Scientist: The target is dynein light chain, with this sequence: MVADNADMKAAIKSVDMAEAMQEDAVAVARKAMEDFHIEKDIAQHIKKEFDGKYGSTWHCIVGRNFGSFVTHETKHFIYFYLGHVAILLFKTQ
The starting nanobody is: QVQLVESGGGLVQVGGSLRLSCVVSGSISSLSVMGWYRQAPGKRREMVADIYISGSTTYAGSVKGRFTISRDNAKKTSYLQMNNVKPEDTGVYYCRLLGLSSYWGQGTQVTVSS

Predicted complex (target, then binder):
Amino acid sequence: MVADNADMKAAIKSVDMAEAMQEDAVAVARKAMEDFHIEKDIAQHIKKEFDGKYGSTWHCIVGRNFGSFVTHETKHFIYFYLGHVAILLFKTQ
Amino acid sequence: QVQLVESGGGLVQVGGSLRLSCVVSGSISSLSVMGWYRQAPGKRREMVADIYISGSTTYAGSVKGRFTISRDNAKKTSYLQMNNVKPEDTGVYYCRLLGLSSYWGQGTQVTVSS
């Protein structure tokens, strides 16, 4: 087994999202970061999982040192860190 | 506190079938990502199967076509159906839950006899 970073500290920085959905976001992101190494692939996996469970259209950005300003559907936005990696996930029409 | 309890392990003949269960208890808002892992003596723990929030699944190549992961969210339970088992499938099987943290069960022994 590859060295386990499974307990990377989750830090929710900004959120407008139901608690169960927030748990899904963190869990999917943790698994994506275990399975993929390229930030684009991580983001794609998270977006696809959320589209599958919660309906389209979700958007996901994964990286470090980025600014963002987006419009999102109410109750469908989360911005959080896993370790030093920032994850932005939100839904639009 | 979140706890994972595996059951259904035991002795099974080559070519036979076995169904493992993992019941999640404690305070949790979502069964987000669940998986099954296994460890043979002297070997590293390896992924067997994962089930994601969308219901999509992934499998280790060595079990694809023979094992099926599923879950029942109402019962907070994950299942691993093991068919056409081989001696190489012998090991301790662990349930895993990914949420705000990573949680592991204590394991259940599966022994495939020839």
Where do they meet?

Colleague: On a helical face of the target, where Ala27, Val28 and Phe50 lie among charged residues, including Glu23, Asp24, Arg30, Lys31, Glu34, Glu49 and Lys53. All three of the binder's CDR loops take part. Numbering is sequential along each chain, with no antibody scheme. Every structure and binding effect here is inferred by computation, not observed.

Scientist: What does Ser30Asn + Ile53Leu do to the binder?

Colleague: Predicted binding is reduced. In CDR1, Asn30 gives up serine's hydrogen bond to the target's Asp24 and makes one to the Ala20 backbone. In CDR2, Ile53 rests against the target's Asp24, Val28, Glu49, Phe50 and Lys53, whereas Leu53 keeps only Asp24 and Lys53. Either substitution could be responsible, and the starting design stays.

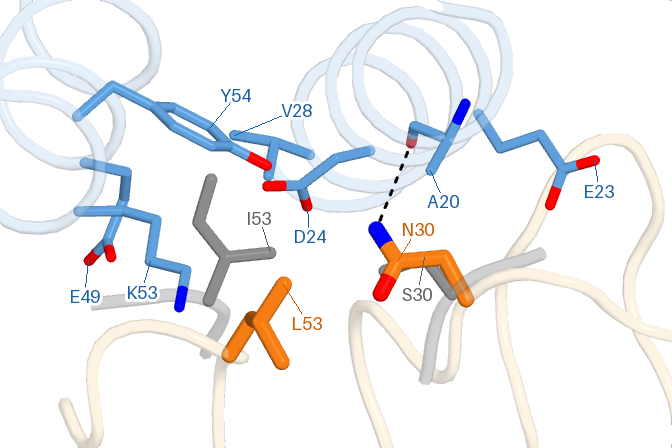
Ser30Asn + Ile53Leu near the target's Ala20, Asp24 and Val28, with old side chains gray, new ones orange and target residues blue. Dashes in these pictures mark polar contacts in a single prediction; only those that persist from model to model count as bonds in the text.

Scientist: And Val33Asp + Arg96Glu, in CDR1 and CDR3?

Colleague: The calculation strongly disfavors it and finds no reliable complex. Val33 normally covers the target's Ala27, Val28 and Lys31, and Arg96 forms a salt bridge with its Glu34. Burying a carboxylate on a nonpolar patch and facing one acid with another could both be costly.

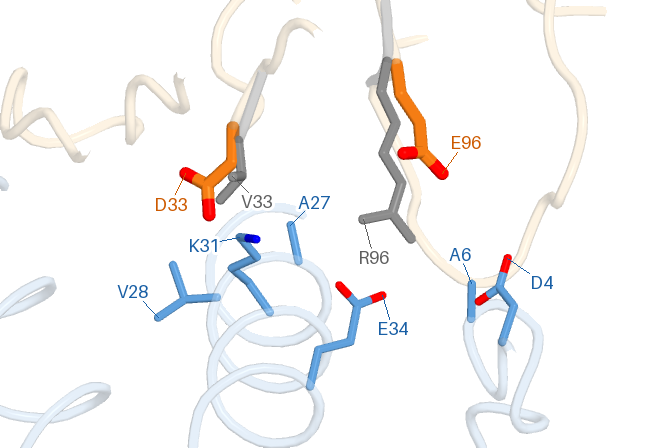
Val33Asp + Arg96Glu laid onto the earlier pose, near the target's Ala27, Val28 and Glu34.

Scientist: How does Ser32Lys + Tyr52Gly fare?

Colleague: It underperforms badly in silico, with no dependable pose. CDR1 loses the serine that hydrogen-bonds to the target's Asp24. CDR2 loses a ring that lies against the target's Lys31, His45 and Glu49 and bonds to Asp35. Lysine might suit the nearby acids by charge yet be too long, while glycine probably leaves a gap.

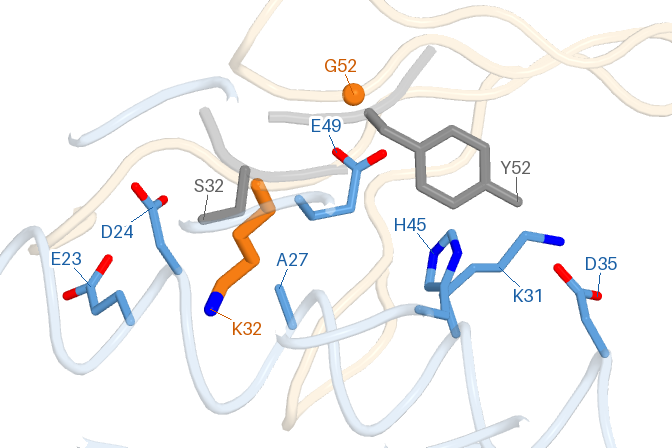
Ser32Lys + Tyr52Gly laid onto the earlier pose, near the target's Asp24, Lys31 and Glu49.

Scientist: What about Ser29Tyr + Ile53His?

Colleague: That mutant is predicted to bind much worse. In CDR1, Tyr29 reaches the target's Glu19 while staying against Ala20 and Glu23. His53, however, touches only the target's Lys53, leaving Val28 and Phe50. Losing that hydrophobic contact may outweigh anything tyrosine adds.

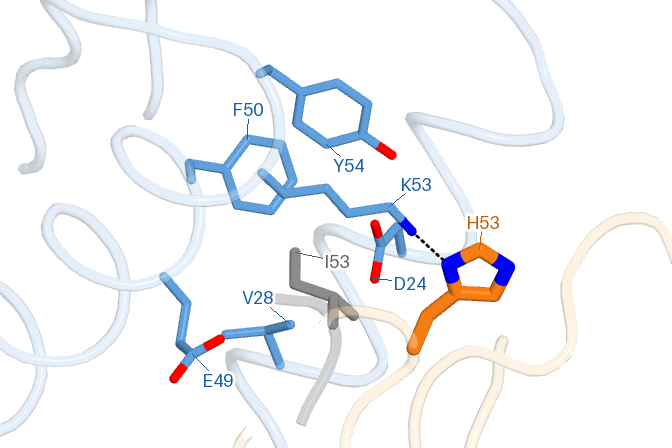
Ile53His with the target's Val28, Phe50 and Lys53.

Scientist: Suppose the same positions become Ser29Ala + Ile53Thr.

Colleague: The modelled interaction gets weaker. Ala29 loses serine's hydrogen bonds to the target's Glu23, and Thr53 only grazes Asp24 and Lys53. Threonine is branched like isoleucine, but shorter and more polar, so it probably cannot fill the same space.

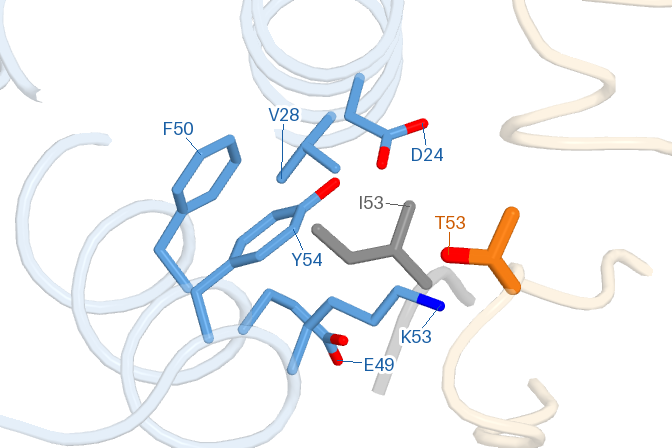
Ile53Thr with the target's Asp24, Val28 and Lys53.

Scientist: What comes of Val33Glu + Ser54Tyr?

Colleague: Predicted binding is greatly reduced, and no trustworthy pose emerges. An acid again replaces the valine over the target's Ala27 and Val28. In CDR2, a bulky ring replaces the serine that hydrogen-bonds to the target's Glu49 beside Gly52. Both are plausible liabilities.

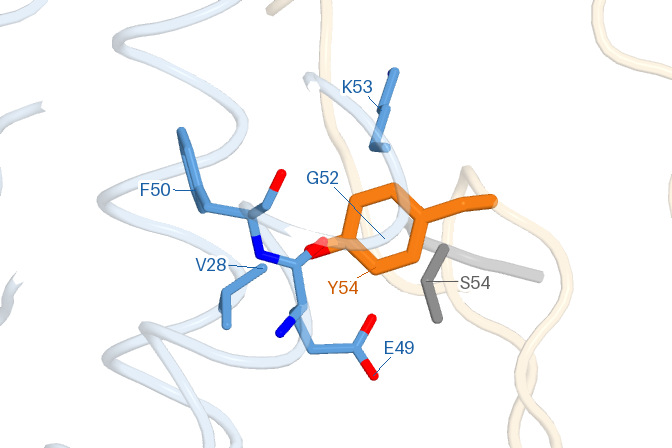
Ser54Tyr laid onto the earlier pose, near the target's Glu49, Gly52 and Lys53.

Scientist: And Ser32Ile + Asp50Tyr?

Colleague: It is heavily disfavored by the calculation. Ile32 touches the target's Glu23, Asp24 and Ala27, but the binder's neighboring Ser29 and Ser30 lose contact with Ala20, as though the loop were displaced. In CDR2, Tyr50 still meets the target's Lys31 but cannot form aspartate's salt bridge.

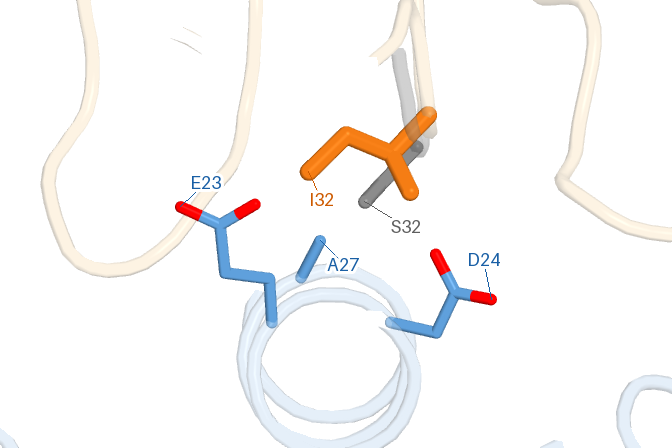
Ser32Ile with the target's Glu23, Asp24 and Ala27.

Scientist: What happens with Ser29Leu + Ser32Val?

Colleague: The modelled interaction gets far weaker, with no convincing arrangement of the chains. Both serines hydrogen-bond to target acids, Glu23 and Asp24 respectively, and neither new side chain can. Branched valine may also crowd the helix, though that is conjecture.

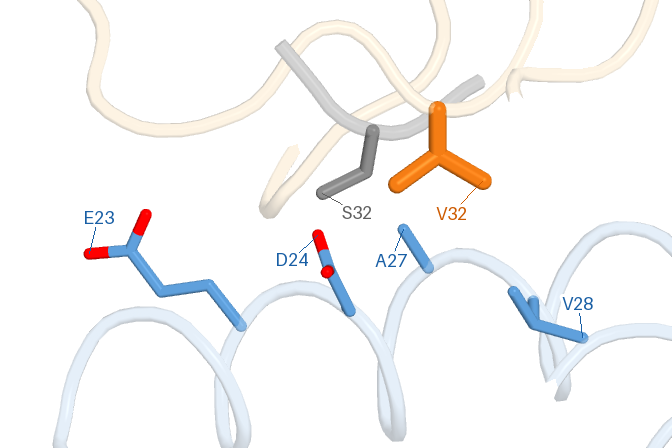
Ser32Val with the target's Glu23, Asp24 and Ala27.

Scientist: How about Ser32Arg + Ser54Tyr?

Colleague: This mutant underperforms by a wide margin in silico, and its placement is uncertain. Two small residues that sit close against the target's Asp24 and Glu49 become large ones. Arginine could in principle pair with Asp24, but complementary charge helps little if there is no room.

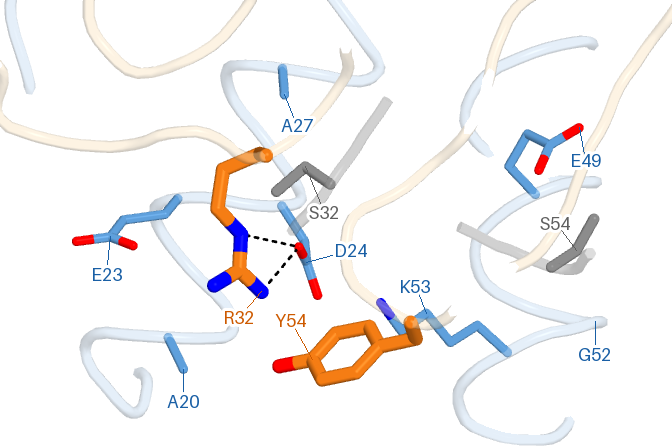
Ser32Arg + Ser54Tyr with the target's Asp24, Glu49 and Gly52.

Scientist: And Ile53His + Ser102Asn?

Colleague: It is predicted to bind far worse, without a credible pose. Ser102, in CDR3, only brushes the target's Ala6, whereas Ile53 is central. Histidine there has now accompanied two large losses, which makes it the likelier cause.

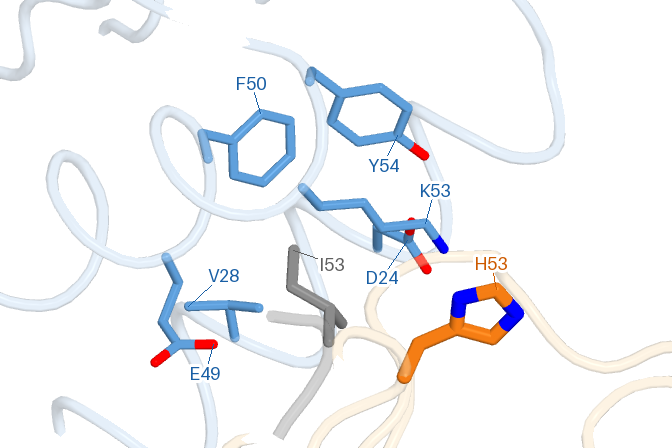
Ile53His laid onto the earlier pose, near the target's Val28, Phe50 and Lys53.

Scientist: What does Ser32Gly + Ser101Gly do?

Colleague: Predicted binding is essentially unchanged, so the starting design remains the best so far. Gly32 loses the hydrogen bond to the target's Asp24, and Gly101, in CDR3, loses a marginal contact with Arg30. This suggests that smallness matters more at binder position 32 than the hydrogen bond does.

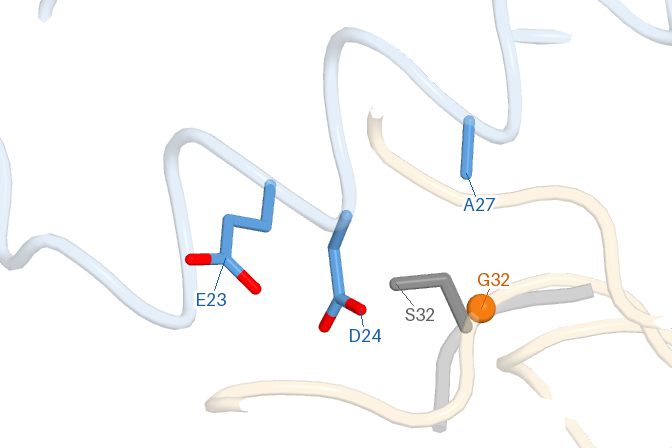
Ser32Gly with the target's Glu23, Asp24 and Ala27.

Scientist: And Ser54Tyr + Gly99Tyr?

Colleague: The calculation disfavors it strongly. Tyr54 lies along the target's Glu49, Gly52 and Lys53 but lacks serine's side-chain bond to Glu49. In CDR3, Tyr99 bonds to the target's Glu23 in place of glycine's backbone bond to Arg30. The binder's Ser29 and Ser30 also lose their backbone bonds to Glu23, so the new contacts seem to come at the expense of existing ones.

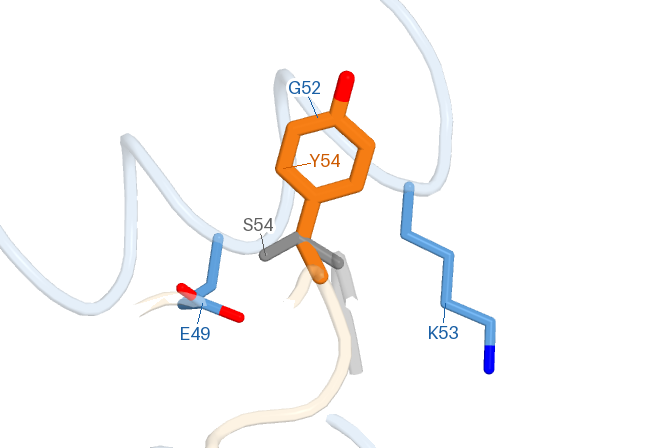
Ser54Tyr with the target's Glu49, Gly52 and Lys53.

Scientist: What about Leu98Tyr + Ser102Thr, both in CDR3?

Colleague: It performs about the same in silico and is not kept. Leu98 lies against the target's Arg30 and Lys31. Tyr98 keeps Lys31, trades Arg30 for Ala27 and hydrogen-bonds to Glu34, while Thr102 settles against Ala6. Small contacts are lost in the other loops, so gains and losses may cancel.

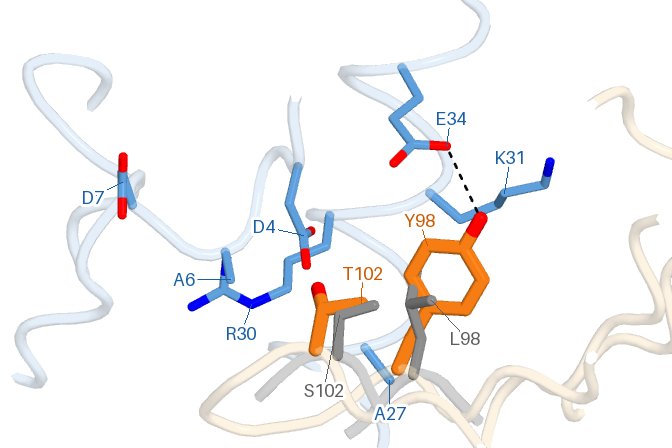
Leu98Tyr + Ser102Thr with the target's Ala6, Lys31 and Glu34.

Scientist: How does Tyr52Leu + Gly99Ser fare?

Colleague: Predicted binding is improved, making this the best design so far. Leu52 gives up the target's Asp35 and His45 but stays against Lys31 and Glu49, whose side chains have nonpolar stems that can suit leucine. Ser99 preserves the backbone bond to Arg30, and the binder's Leu98 now reaches Ala27. The fit may be closer, but neither substitution can be credited alone.

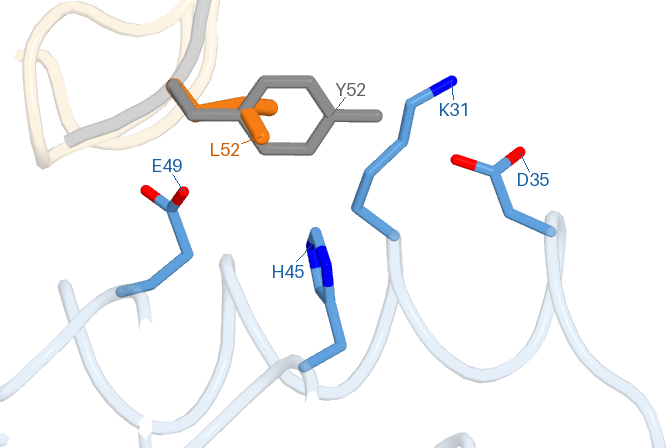
Tyr52Leu with the target's Lys31, Asp35, His45 and Glu49.

Scientist: On that design, what does Met34Ile + Gly55Ser do?

Colleague: It outperforms its parent in silico, and both substitutions are carried forward. Neither position, in CDR1 and CDR2 respectively, touches the target steadily before or after, and the binder's Val33 even loses contact with Val28. The contacts don't explain the gain, although an effect on loop shape is possible.

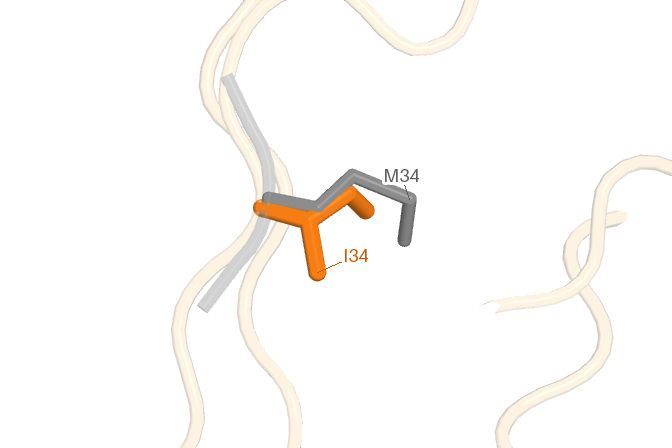
Met34Ile, with no target residue close enough to be drawn.

Scientist: And adding Ser29Gly + Ile53Gln?

Colleague: The modelled interaction gets much weaker. Gly29 retains only a backbone bond to the target's Glu23. Gln53 hydrogen-bonds to the target's Lys53 but leaves Val28 and Phe50, as histidine does. A polar bond appears to be a poor exchange for covering that patch.

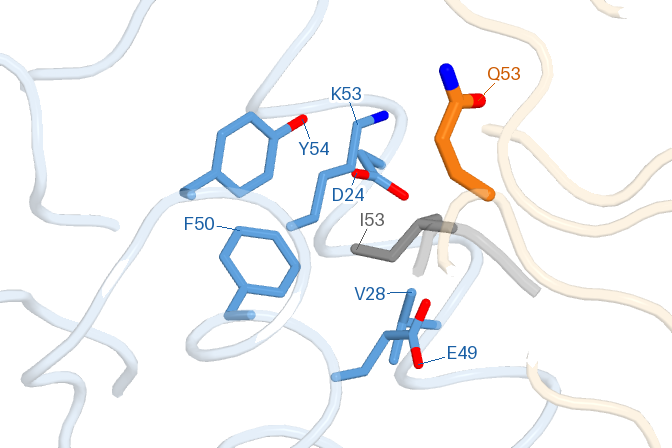
Ile53Gln with the target's Val28, Phe50 and Lys53.

Scientist: What about Ser29Phe + Ile53Leu?

Colleague: It is favored by the calculation and becomes the best design so far. Phe29 gives up serine's side-chain hydrogen bond but spreads over the target's Glu19, Ala20 and Glu23. This time Leu53 holds Val28, Phe50 and the backbone bond to Glu49, and the binder's Val33 regains Val28. Since Leu53 accompanies a loss alongside Asn30, its fit seems to depend on the surrounding residues.

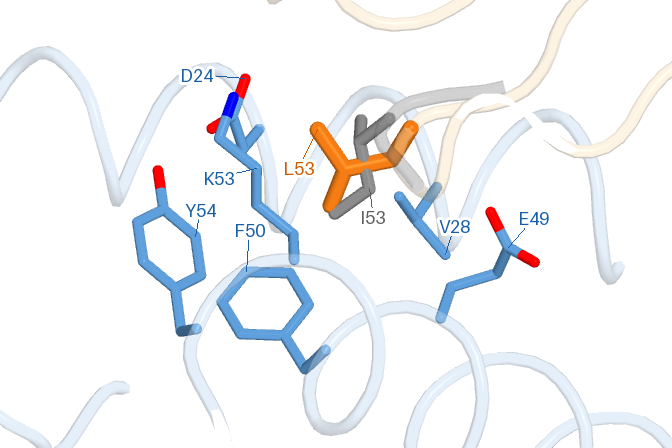
Ile53Leu with the target's Asp24, Val28, Phe50 and Lys53.

Scientist: From there, what does Phe29Tyr + Ser32Tyr give?

Colleague: Predicted binding drops sharply. Tyr29 keeps the target's Ala20 and Glu23 but loses Glu19. Tyr32 hardly meets Asp24, with serine's hydrogen bond gone, and the binder's Val33 comes off Val28. That fits limited room at position 32, though the added hydroxyl at 29 may contribute.

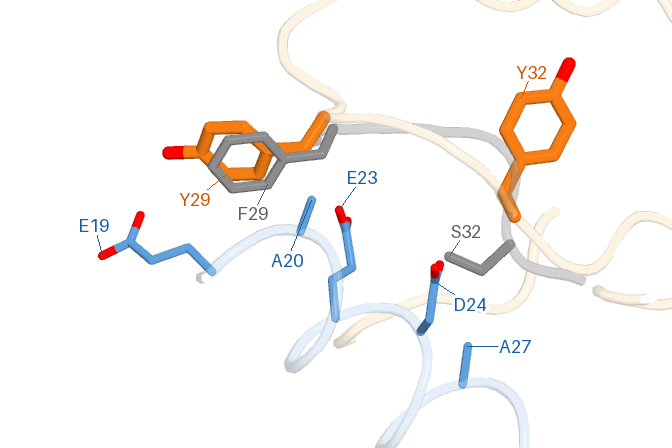
Phe29Tyr + Ser32Tyr with the target's Glu19, Ala20, Glu23 and Asp24.

Scientist: And Ser30Ile + Leu52Asn?

Colleague: It is predicted to bind worse than the best design so far. Ile30 keeps the backbone bond to the target's Glu23 and adds contact with Ala20. Asn52 bonds to His45 but leaves Lys31, and the binder's Val33 again loses Val28. Uncovering the lysine's stem may be the cost, although isoleucine could share the blame.

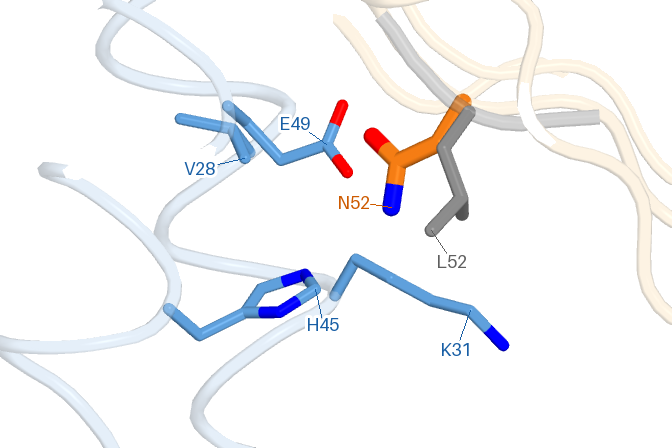
Leu52Asn with the target's Lys31, His45 and Glu49.

Scientist: Which design comes out best overall?

Colleague: The one carrying Ser29Phe + Met34Ile + Tyr52Leu + Ile53Leu + Gly55Ser + Gly99Ser. It is predicted to bind far better than the start, with a confidently modelled interface. Its sequence is: QVQLVESGGGLVQVGGSLRLSCVVSGSIFSLSVIGWYRQAPGKRREMVADILLSSSTTYAGSVKGRFTISRDNAKKTSYLQMNNVKPEDTGVYYCRLLSLSSYWGQGTQVTVSS

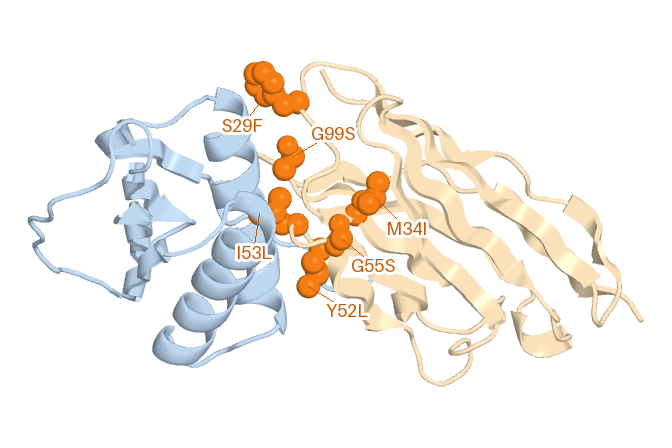
The whole final complex, with the target pale blue, the binder pale orange and side chains that differ from the start as orange spheres.

Scientist: So what does this target want from a binder?

Colleague: The predictions favor a nonpolar center, with the binder's Val33 over the target's Ala27 and Val28, leucine or isoleucine at 53 against Val28 and Phe50, and Leu52 across Lys31 and Glu49. At the edges, the favored design lays Phe29 over the target's Glu19, Ala20 and Glu23, and Leu98 and Leu100 along the same helix, though tyrosine is tolerated at 98.

Around that center, they favor small side chains: serine at binder position 30, serine or glycine at 32 and 99, and Ser54 bonded to the target's Glu49. The favored design also keeps two salt bridges, from the binder's Asp50 to the target's Lys31 and from the binder's Arg96 to the target's Glu34.

Every substitution comes paired with another, so these individual preferences are inferences. The predictions argue against acids at binder position 33, polar residues at 53, glycine or asparagine at 52, anything larger than serine at 32, tyrosine at 54 or 99, and giving up either salt bridge.